# Substitutions in an antibody Fv designed against an ANTAR domain-containing protein

The target is an ANTAR domain-containing protein from Gordonia alkaliphila.

Target sequence: MRGEHVTNPPSGLAAAPGTCSSAEPAEPADAMDADEVARRRATIERVKGALMFAYRLTPQQAFDLLVWRSQESNVKLYALAAAIEARISDVDLPSEARSSFDRIVHGAHEDVQRR

Starting Fv: VH: QVQLVQSGAEVKKPGSSVKVSCKASGGSVIYLPLSWVRQAPGQGLEWMGWIIALFGKTNYAQKFQGRVIITADESSNTAYMELNSLKSEDTAVYYCAKHAASYDYSKDDDNTLFLDIWGQGTMVTVSS VL: DIVLTQTPLSLPVSLGDQASISCRSSQSLLNGNVYTYVHWYLQKPGQSPKLLIYKVSNRASGVPDRFSGSGSGTDFTLKISRVEAEDLGVYFCSQRSPGLRITFGAGTKLELK

Structure prediction before any mutation:
């Protein structure tokens, strides 16, 4: 099933797919099964979350950045996301950022309870 | 809604330079990948280059490499295209345009980029 | 880089006619991994180009359904089922090359006979 997620309708208004060394075929593959789609989407969404944090992006901006990098580098979107995910833990957080994140994690239940 | 508003028309002599501005609203120029495209009178569209300011990265068409400089300034929310060593054949309307993406999760890497929002254009006339 | 060849370069029509514009790409795939889709732009007299069709066949918002795009491989077509006066102008196809370099066709001028 196609169309599970479509980023931005291009606005026009709103309105808001060469040679590659990858093993993928020359044309878009036939539809993947639903479990594989879900697994690949989950990988991409985790990387979006990391990009949102690192670059202070909205979810849409993070996704557009991934598409941009995929198209620019000629690397499939899922493969790029998986490669980024494999290296996220290599990034050392400065102690100030870790402390800030710690406060968010430990206090979040209070924000929910006040609701 | 992103909008792109460009600077006014310019008349230049051969050998000089021009710097055209493209002010963004409804979005930050840092996060908006932008292309510059020109059109000589009566002619087609010719891509000049792009910028993605978040990474400080540009890419220029081979024809313009060495003569074009594309930059962005966060504080004014404005992108710029500077073309040096002007010749009469550089007489054209210069456009800035914003990239946008589309993709389909149900097919592996069924994604693409296109130019969805265009500035109004800036006429640059180079005459001796 | 990809070369896009549009035919015809000039297309005289009467209002109400069907119109068909061809865009042929020098290559359908770049690096085997990246699908290079064709997009269409319309530039009306005195205006900036505007996105008309993206990813071969998807109409941009506000584009009437008399516009349709089709094609695969290296051959792509834009059709207008019944030309109206507001449709006059120059139509450009576009496709990306490696490094997100952009290529445009030379344009097809849709004009009254």
């Amino acid at each position: 099933m196609r169309g599970e997620h479509v980023t931005n309708p291009p606005s026009g208004l709103a309105a808001a797919p060469g040679t590659c060394s990858s093993a993928e075929p020359a044309e878009p593959a036939d539809a993947m099964d639903a479990d594989e789609v879900a697994r690949r989407r989950a990988t991409i969404e985790r990387v979006k979350g990391a990009l949102m944090f690192a670059y202070r992006l909205t979810p849409q901006q993070a996704f557009d950045l991934l598409v941009w990098r995929s198209q620019e580098s000629n690397v499939k979107l899922y493969a790029l996301a998986a490669a980024i995910e494999a290296r996220i833990s290599d990034v050392d957080l400065p102690s100030e950022a870790r402390s800030s994140f710690d406060r968010i994690v430990h206090g979040a239940h209070e924000d929910v309870q006040r609701r | 809604q992103v909008q792109l508003v460009q600077s006014g028309a310019e008349v230049k002599k051969p050998g000089s330079s021009v710097k055209v501005s493209c002010k963004a609203s409804g979005g930050s120029v840092i996060y908006l990948p932008l292309s510059w495209v020109r059109q000589a009178p009566g002619q087609g569209l010719e891509w000049m280059g792009w910028i993605i300011a978040l990474f400080g990265k540009t890419n220029y068409a081979q024809k313009f490499q060495g003569r074009v400089i594309i930059t962005a300034d966060e504080s004014s929310n404005t992108a710029y295209m500077e073309l040096n060593s002007l010749k009469s054949e550089d007489t054209a309307v210069y456009y800035c345009a914003k990239h946008a993406a589309s993709y389909d999760y149900s097919k592996d890497d069924d994604n693409t980029l296109f130019l969805d929002i265009w500035g109004q254009g800036t006429m640059v006339t180079v005459s001796s | 880089d990809i070369v896009l060849t549009q035919t015809p370069l000039s297309l005289p029509v009467s209002l109400g006619d069907q119109a068909s514009i061809s865009c042929r790409s020098s290559q359908s795939l770049l690096n085997g991994n990246v699908y290079t889709y064709v997009h269409w732009y319309l530039q009306k007299p005195g205006q900036s180009p505007k996105l008309l069709i993206y990813k071969v066949s998807n109409r941009a918002s506000g584009v009437p359904d008399r516009f349709s795009g089709s094609g695969s491989g290296t051959d792509f077509t834009l059709k207008i089922s019944r030309v109206e006066a507001e449709d006059l102008g120059v139509y450009f196809c576009s496709q990306r090359s490696p490094g997100l370099r952009i290529t445009f066709g030379a344009g097809t001028k849709l004009e009254l006979k």

All structures and binding outcomes here come from computation, and none has been measured.

## Heavy CDR3 and light CDR2

Round 1 makes heavy Ser106Arg (numbering runs sequentially along each chain). The serine only grazes target Met32 and Val37. Predicted affinity is about unaltered, so the starting Fv remains the best design so far. The arginine brushes the same residues and target Ala31, and its charge apparently finds no steady partner.

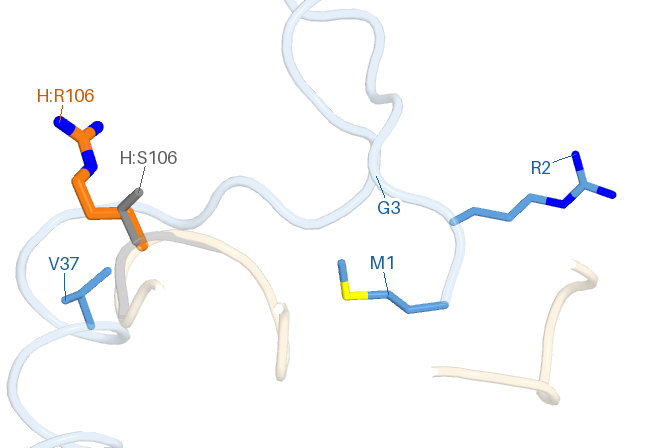
Heavy Ser106Arg with target Met1, Arg2, Gly3 and Val37, showing the old side chain in gray, the new one in orange and the target in blue. Each close-up shows one of several predicted models, with close polar atoms joined by dashes; only those that persist from model to model count as bonds in the text.

Round 2 tries light Lys55Ala, at a CDR2 lysine with no lasting target contact. Once it is made, the binder is predicted to grip more loosely than the best design so far, and it is dropped. The alanine makes no steady contact either, but the pose moves: heavy Trp50 leaves target Glu72 and light Val34 meets target Gln71. Any effect is probably indirect.

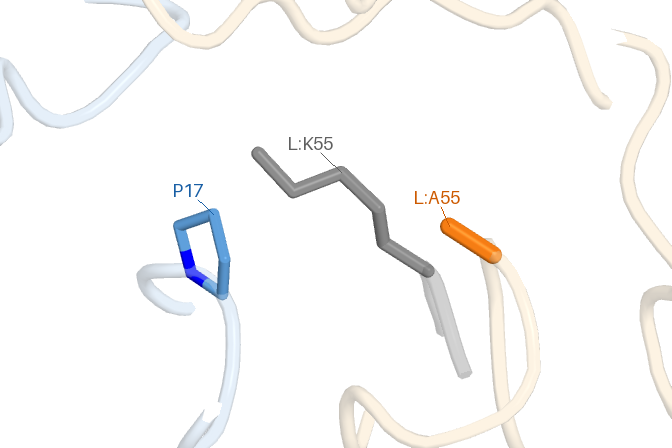
Light Lys55Ala with target Pro17.

Round 3 tests heavy Asp110Trp in CDR3, where the aspartate has no steady hold on the target. This variant loses predicted affinity and is set aside. The tryptophan lies against target Asn74, Val75 and Lys76, while heavy Trp50 again loses target Glu72. Fitting the large ring may disturb the rest of the interface, so new contacts need not mean a gain.

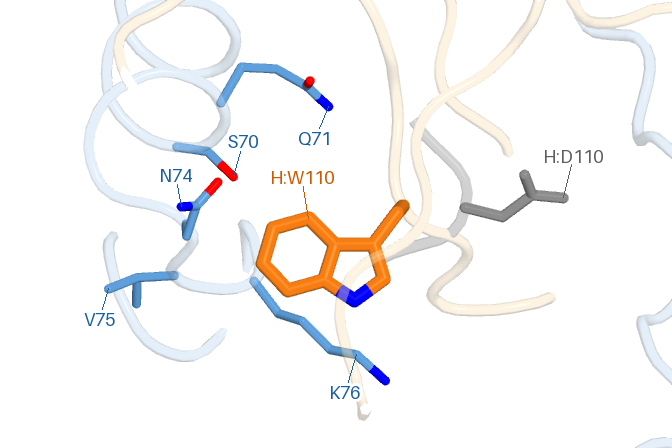
Heavy Asp110Trp, with the old binder overlaid on the new pose, beside target Gln71, Asn74, Val75 and Lys76.

## Polar groups across the CDRs

Round 4 makes heavy Lys57Ser in CDR2. The lysine rests against target Glu72 and forms a salt bridge with it, though it also sits near the like charge of target Arg69. With this substitution, modelled binding goes down, so the lysine stays. Serine hardly reaches Glu72. Losing both the charge and the long side chain probably outweighs any relief from repulsion.

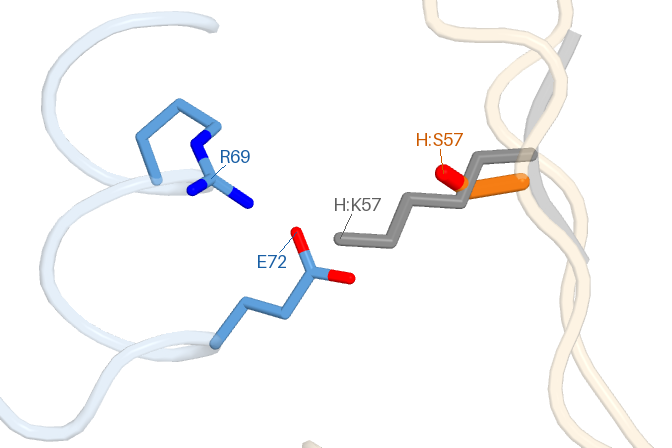
Heavy Lys57Ser with target Arg69 and Glu72.

Round 5 takes a hydroxyl off CDR1 with light Tyr37Phe. The tyrosine has no stable target contact. Predicted affinity is essentially unchanged, and the substitution is not kept. Phenylalanine also stays clear of the target, and although contacts with target Lys76 are redistributed, the hydroxyl seems dispensable.

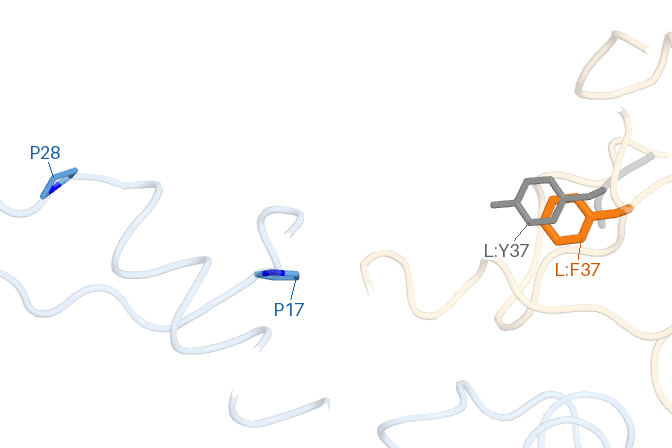
Light Tyr37Phe with target Pro17 and Pro28.

Round 6 combines heavy His99Tyr and heavy Tyr105Phe, both in CDR3. His99 touches target Trp68, while Tyr105 lies against target Arg41, Ile44 and Phe63 and hydrogen-bonds to Glu45. Once both are made, the binder is expected to hold less tightly, and neither is kept. Tyr99 still touches Trp68, but Phe105 loses Phe63 and, lacking a hydroxyl, the bond to Glu45. That bond is a plausible cause, though the substitutions cannot be judged separately.

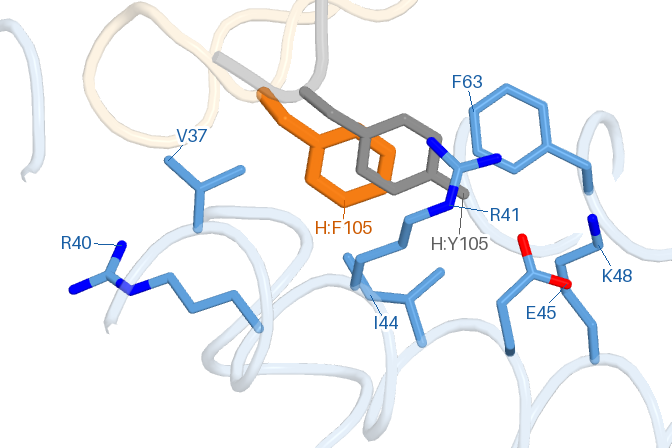
Heavy Tyr105Phe with target Arg41, Ile44, Glu45 and Phe63.

## The surface around target Trp68

Round 7 introduces heavy Ile52Tyr, at a CDR2 isoleucine that leans on target Trp68. The variant gains predicted affinity and becomes the best design so far, so later rounds carry Tyr52. The tyrosine meets the same tryptophan in an adjusted pose. Its broad aromatic face may fit the indole ring better than a branched side chain does, although the contacts alone do not explain the gain.

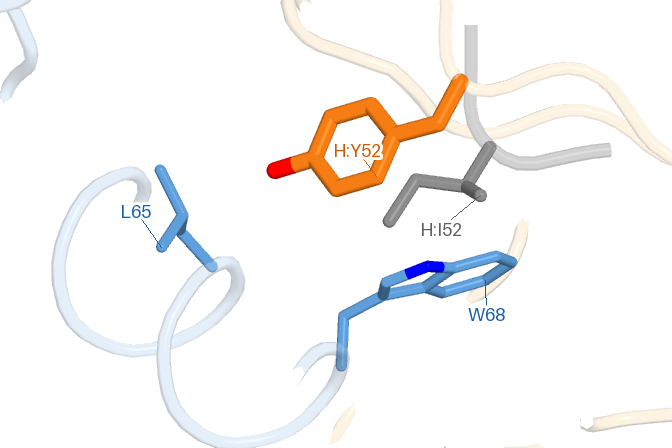
Heavy Ile52Tyr with target Leu65 and Trp68.

Round 8 pairs heavy Leu113Phe in CDR3 with light Val34Ala in CDR1. The leucine touches target Val67, Trp68 and Gln71, and the valine now touches target Gln71, Asn74 and Val75. Computed binding goes down, and the pair is discarded. Phe113 keeps the leucine's partners, whereas Ala34 only skims Asn74, and heavy Leu54 comes off target Tyr55. Crowding by the ring or a gap left by alanine could be responsible.

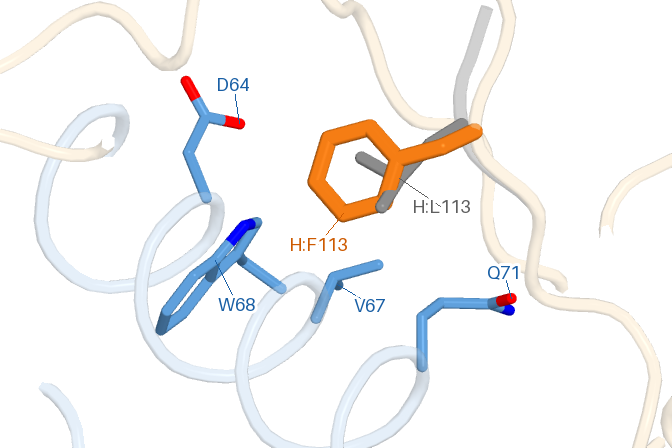
Heavy Leu113Phe with target Asp64, Val67, Trp68 and Gln71.

Round 9 makes heavy Trp50Phe in CDR2, where the tryptophan spans target Trp68 and Glu72. Predicted affinity is compromised, so Trp50 stays. Phenylalanine reaches only Trp68. Heavy Phe55 and Lys57 move onto that residue as heavy Pro33 and His99 leave it, and light Arg96 loses its hydrogen bond to target Gln71. The larger ring probably helps hold this whole region in register.

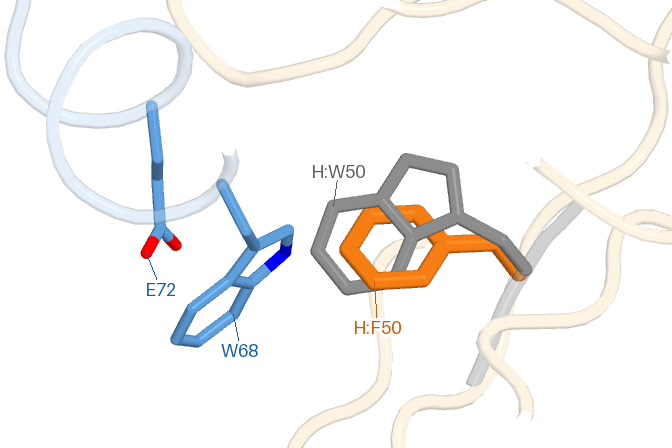
Heavy Trp50Phe with target Trp68 and Glu72.

Round 10 applies heavy Tyr52Met and heavy Tyr103Leu. Tyr52 contacts target Trp68, and Tyr103, in CDR3, contacts target Phe63 and Leu77. With both made, the modelled grip is looser than in the best design so far, and the tyrosines stay. Met52 keeps Trp68 and adds target Leu65, while Leu103 keeps the same partners as before. Flat rings may suit these aromatic surfaces better, but either substitution could account for the loss.

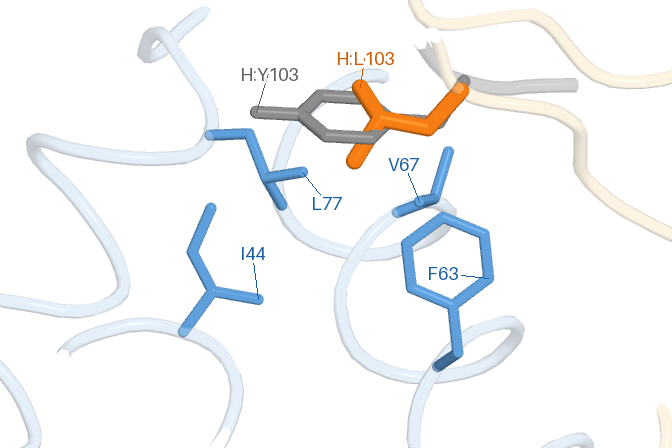
Heavy Tyr103Leu with target Ile44, Phe63, Val67 and Leu77.

## Light-chain loops and their heavy-chain neighbors

Round 11 tests light Arg96Gln in CDR3. The arginine lies along target Gln71 and hydrogen-bonds to it. The variant roughly keeps its predicted affinity and is not adopted. Glutamine makes only glancing contact with Gln71, but light Gly99 forms a backbone-to-backbone hydrogen bond with that residue and light Pro98 meets target Asn74. The loop seems to compensate for what the side chain gives up.

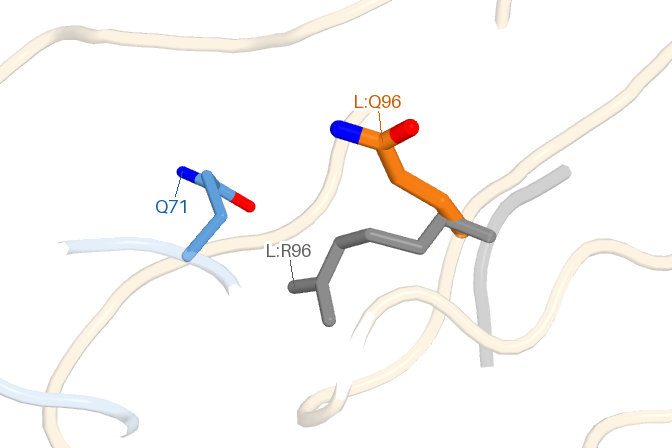
Light Arg96Gln with target Gln71.

Round 12 joins heavy Pro33Tyr in CDR1 with light Leu100Gln in CDR3. The proline touches target Trp68, and the leucine covers target Trp68, Gln71 and Glu72. Predicted binding falls, and both are dropped. Tyr33 still meets Trp68, but Gln100 merely grazes Glu72, and heavy Lys57 loses its salt bridge. Giving up the leucine's nonpolar cover may be costly, or the tyrosine may be too bulky. This pair cannot tell us which.

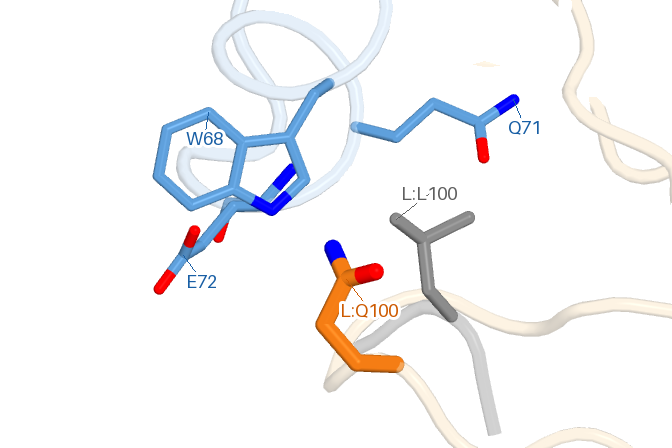
Light Leu100Gln with target Trp68, Gln71 and Glu72.

Round 13 makes heavy Tyr52Lys, replacing the ring that rests on target Trp68. Computed affinity is reduced, so Tyr52 stays. Lysine still touches Trp68, but it is narrow and flexible, and brings a positive charge toward a largely nonpolar patch near target Arg69. Together with the isoleucine and methionine variants, this suggests a preference for an aromatic ring here.

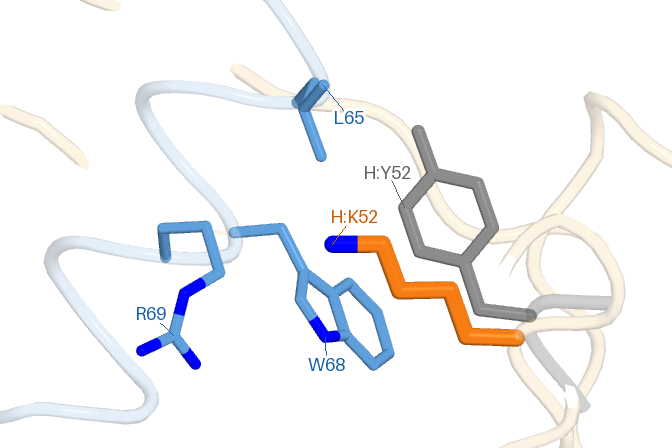
Heavy Tyr52Lys with target Leu65, Trp68 and Arg69.

Round 14 tries light Tyr35Phe in CDR1. In the best design so far, this tyrosine only brushes target Gln71. Once it is replaced, the binder is predicted to grip about as tightly, and the substitution is not carried forward. Phenylalanine makes the same faint contact, so the hydroxyl probably contributes little in this pose.

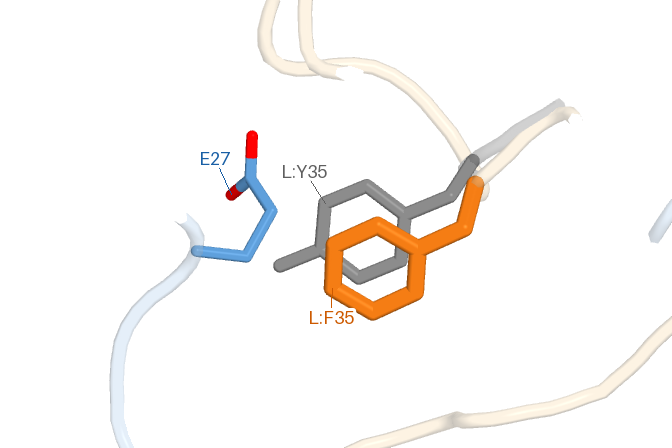
Light Tyr35Phe, with the old binder overlaid on the new pose, beside target Glu27.

## The patch at target Tyr55 and Leu65

Round 15 makes heavy Leu54Phe, at a CDR2 leucine that touches target Tyr55. The variant holds about the same predicted affinity, and Leu54 is retained. Phenylalanine extends to target Leu57 and Leu65 as well, but neighboring heavy Phe55 loses Tyr55. The adjacent rings may be competing for one patch, leaving no net benefit.

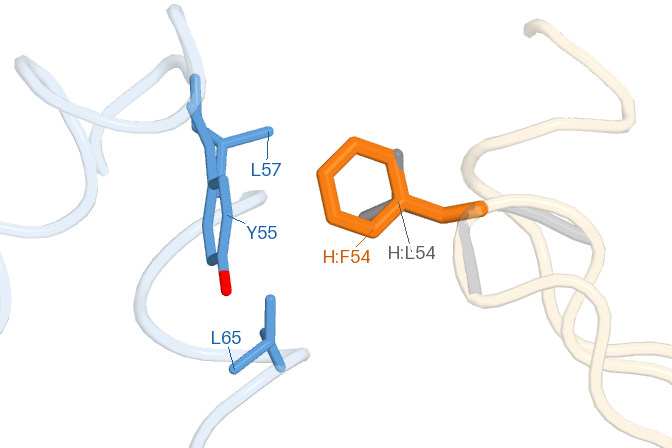
Heavy Leu54Phe, with the old binder overlaid on the new pose, beside target Tyr55, Leu57 and Leu65.

Round 16 combines heavy Pro33Leu and heavy Phe55Met. The proline touches target Trp68, and the phenylalanine touches target Tyr55 and Leu65. With both applied, predicted binding goes up, and this becomes the best design so far. Leu33 keeps Trp68, while Met55 keeps the old partners and adds Trp68. Heavy Tyr52 gains target Leu65, and heavy Leu54 gains target Leu57. Heavy Lys57 trades its Glu72 salt bridge and its closeness to target Arg69 for contact with Trp68, which heavy His99 leaves. Flexible nonpolar side chains may fit more snugly around the indole, but neither substitution can be credited alone.

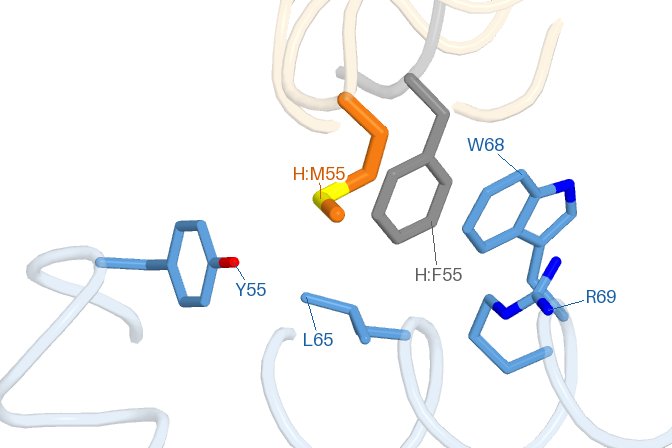
Heavy Phe55Met with target Tyr55, Leu65, Trp68 and Arg69.

## The whole interface

The best design overall carries heavy Pro33Leu, Ile52Tyr and Phe55Met, with the light chain unchanged. It is predicted to bind far better than the starting Fv, and its interface is modelled with confidence.

Final Fv: VH: QVQLVQSGAEVKKPGSSVKVSCKASGGSVIYLLLSWVRQAPGQGLEWMGWIYALMGKTNYAQKFQGRVIITADESSNTAYMELNSLKSEDTAVYYCAKHAASYDYSKDDDNTLFLDIWGQGTMVTVSS VL: DIVLTQTPLSLPVSLGDQASISCRSSQSLLNGNVYTYVHWYLQKPGQSPKLLIYKVSNRASGVPDRFSGSGSGTDFTLKISRVEAEDLGVYFCSQRSPGLRITFGAGTKLELK

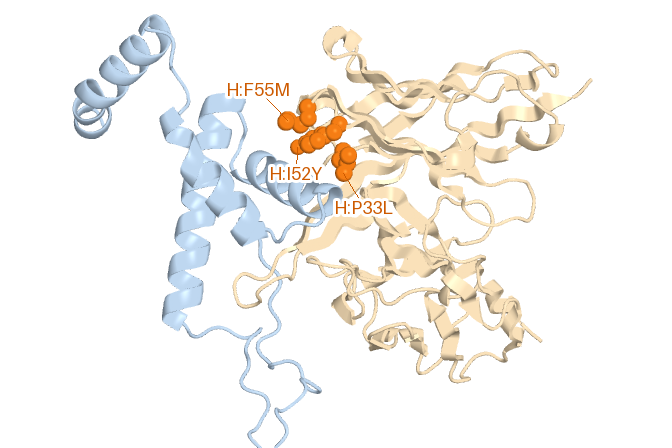
The final complex, with the target in pale blue, the binder in pale orange and the side chains that differ from the start as orange spheres.

The predictions favor a close, largely nonpolar fit around target Trp68 and Leu65. That means a large ring at heavy 50, tyrosine at heavy 52, and leucine at heavy 33 together with methionine at heavy 55. At heavy 57 they favor lysine over serine, although its salt bridge is absent from the final design.

Heavy CDR3 covers the adjoining surface, with Tyr103 against target Ile44, Phe63 and Leu77, Tyr105 hydrogen-bonded to target Glu45, and Leu113 against target Val67 and Gln71. Heavy Asp108 forms salt bridges with target Arg40 and Lys76, and heavy Asn111 hydrogen-bonds to target Ser70 and Gln71, though neither position was varied. Light Val34 and Leu100 add nonpolar contact around target Gln71 to Val75. Keeping these two, and heavy 103, 105 and 113, is the cautious choice, since each was changed only as part of a pair.

The predictions argue against lysine at heavy 52, a smaller ring at heavy 50, tryptophan at heavy 110 and alanine at light 55. They tolerate the substitutions tried at heavy 54 and 106 and light 35, 37 and 96. Overall, they favor a better fit around target Trp68 over simply adding contacts.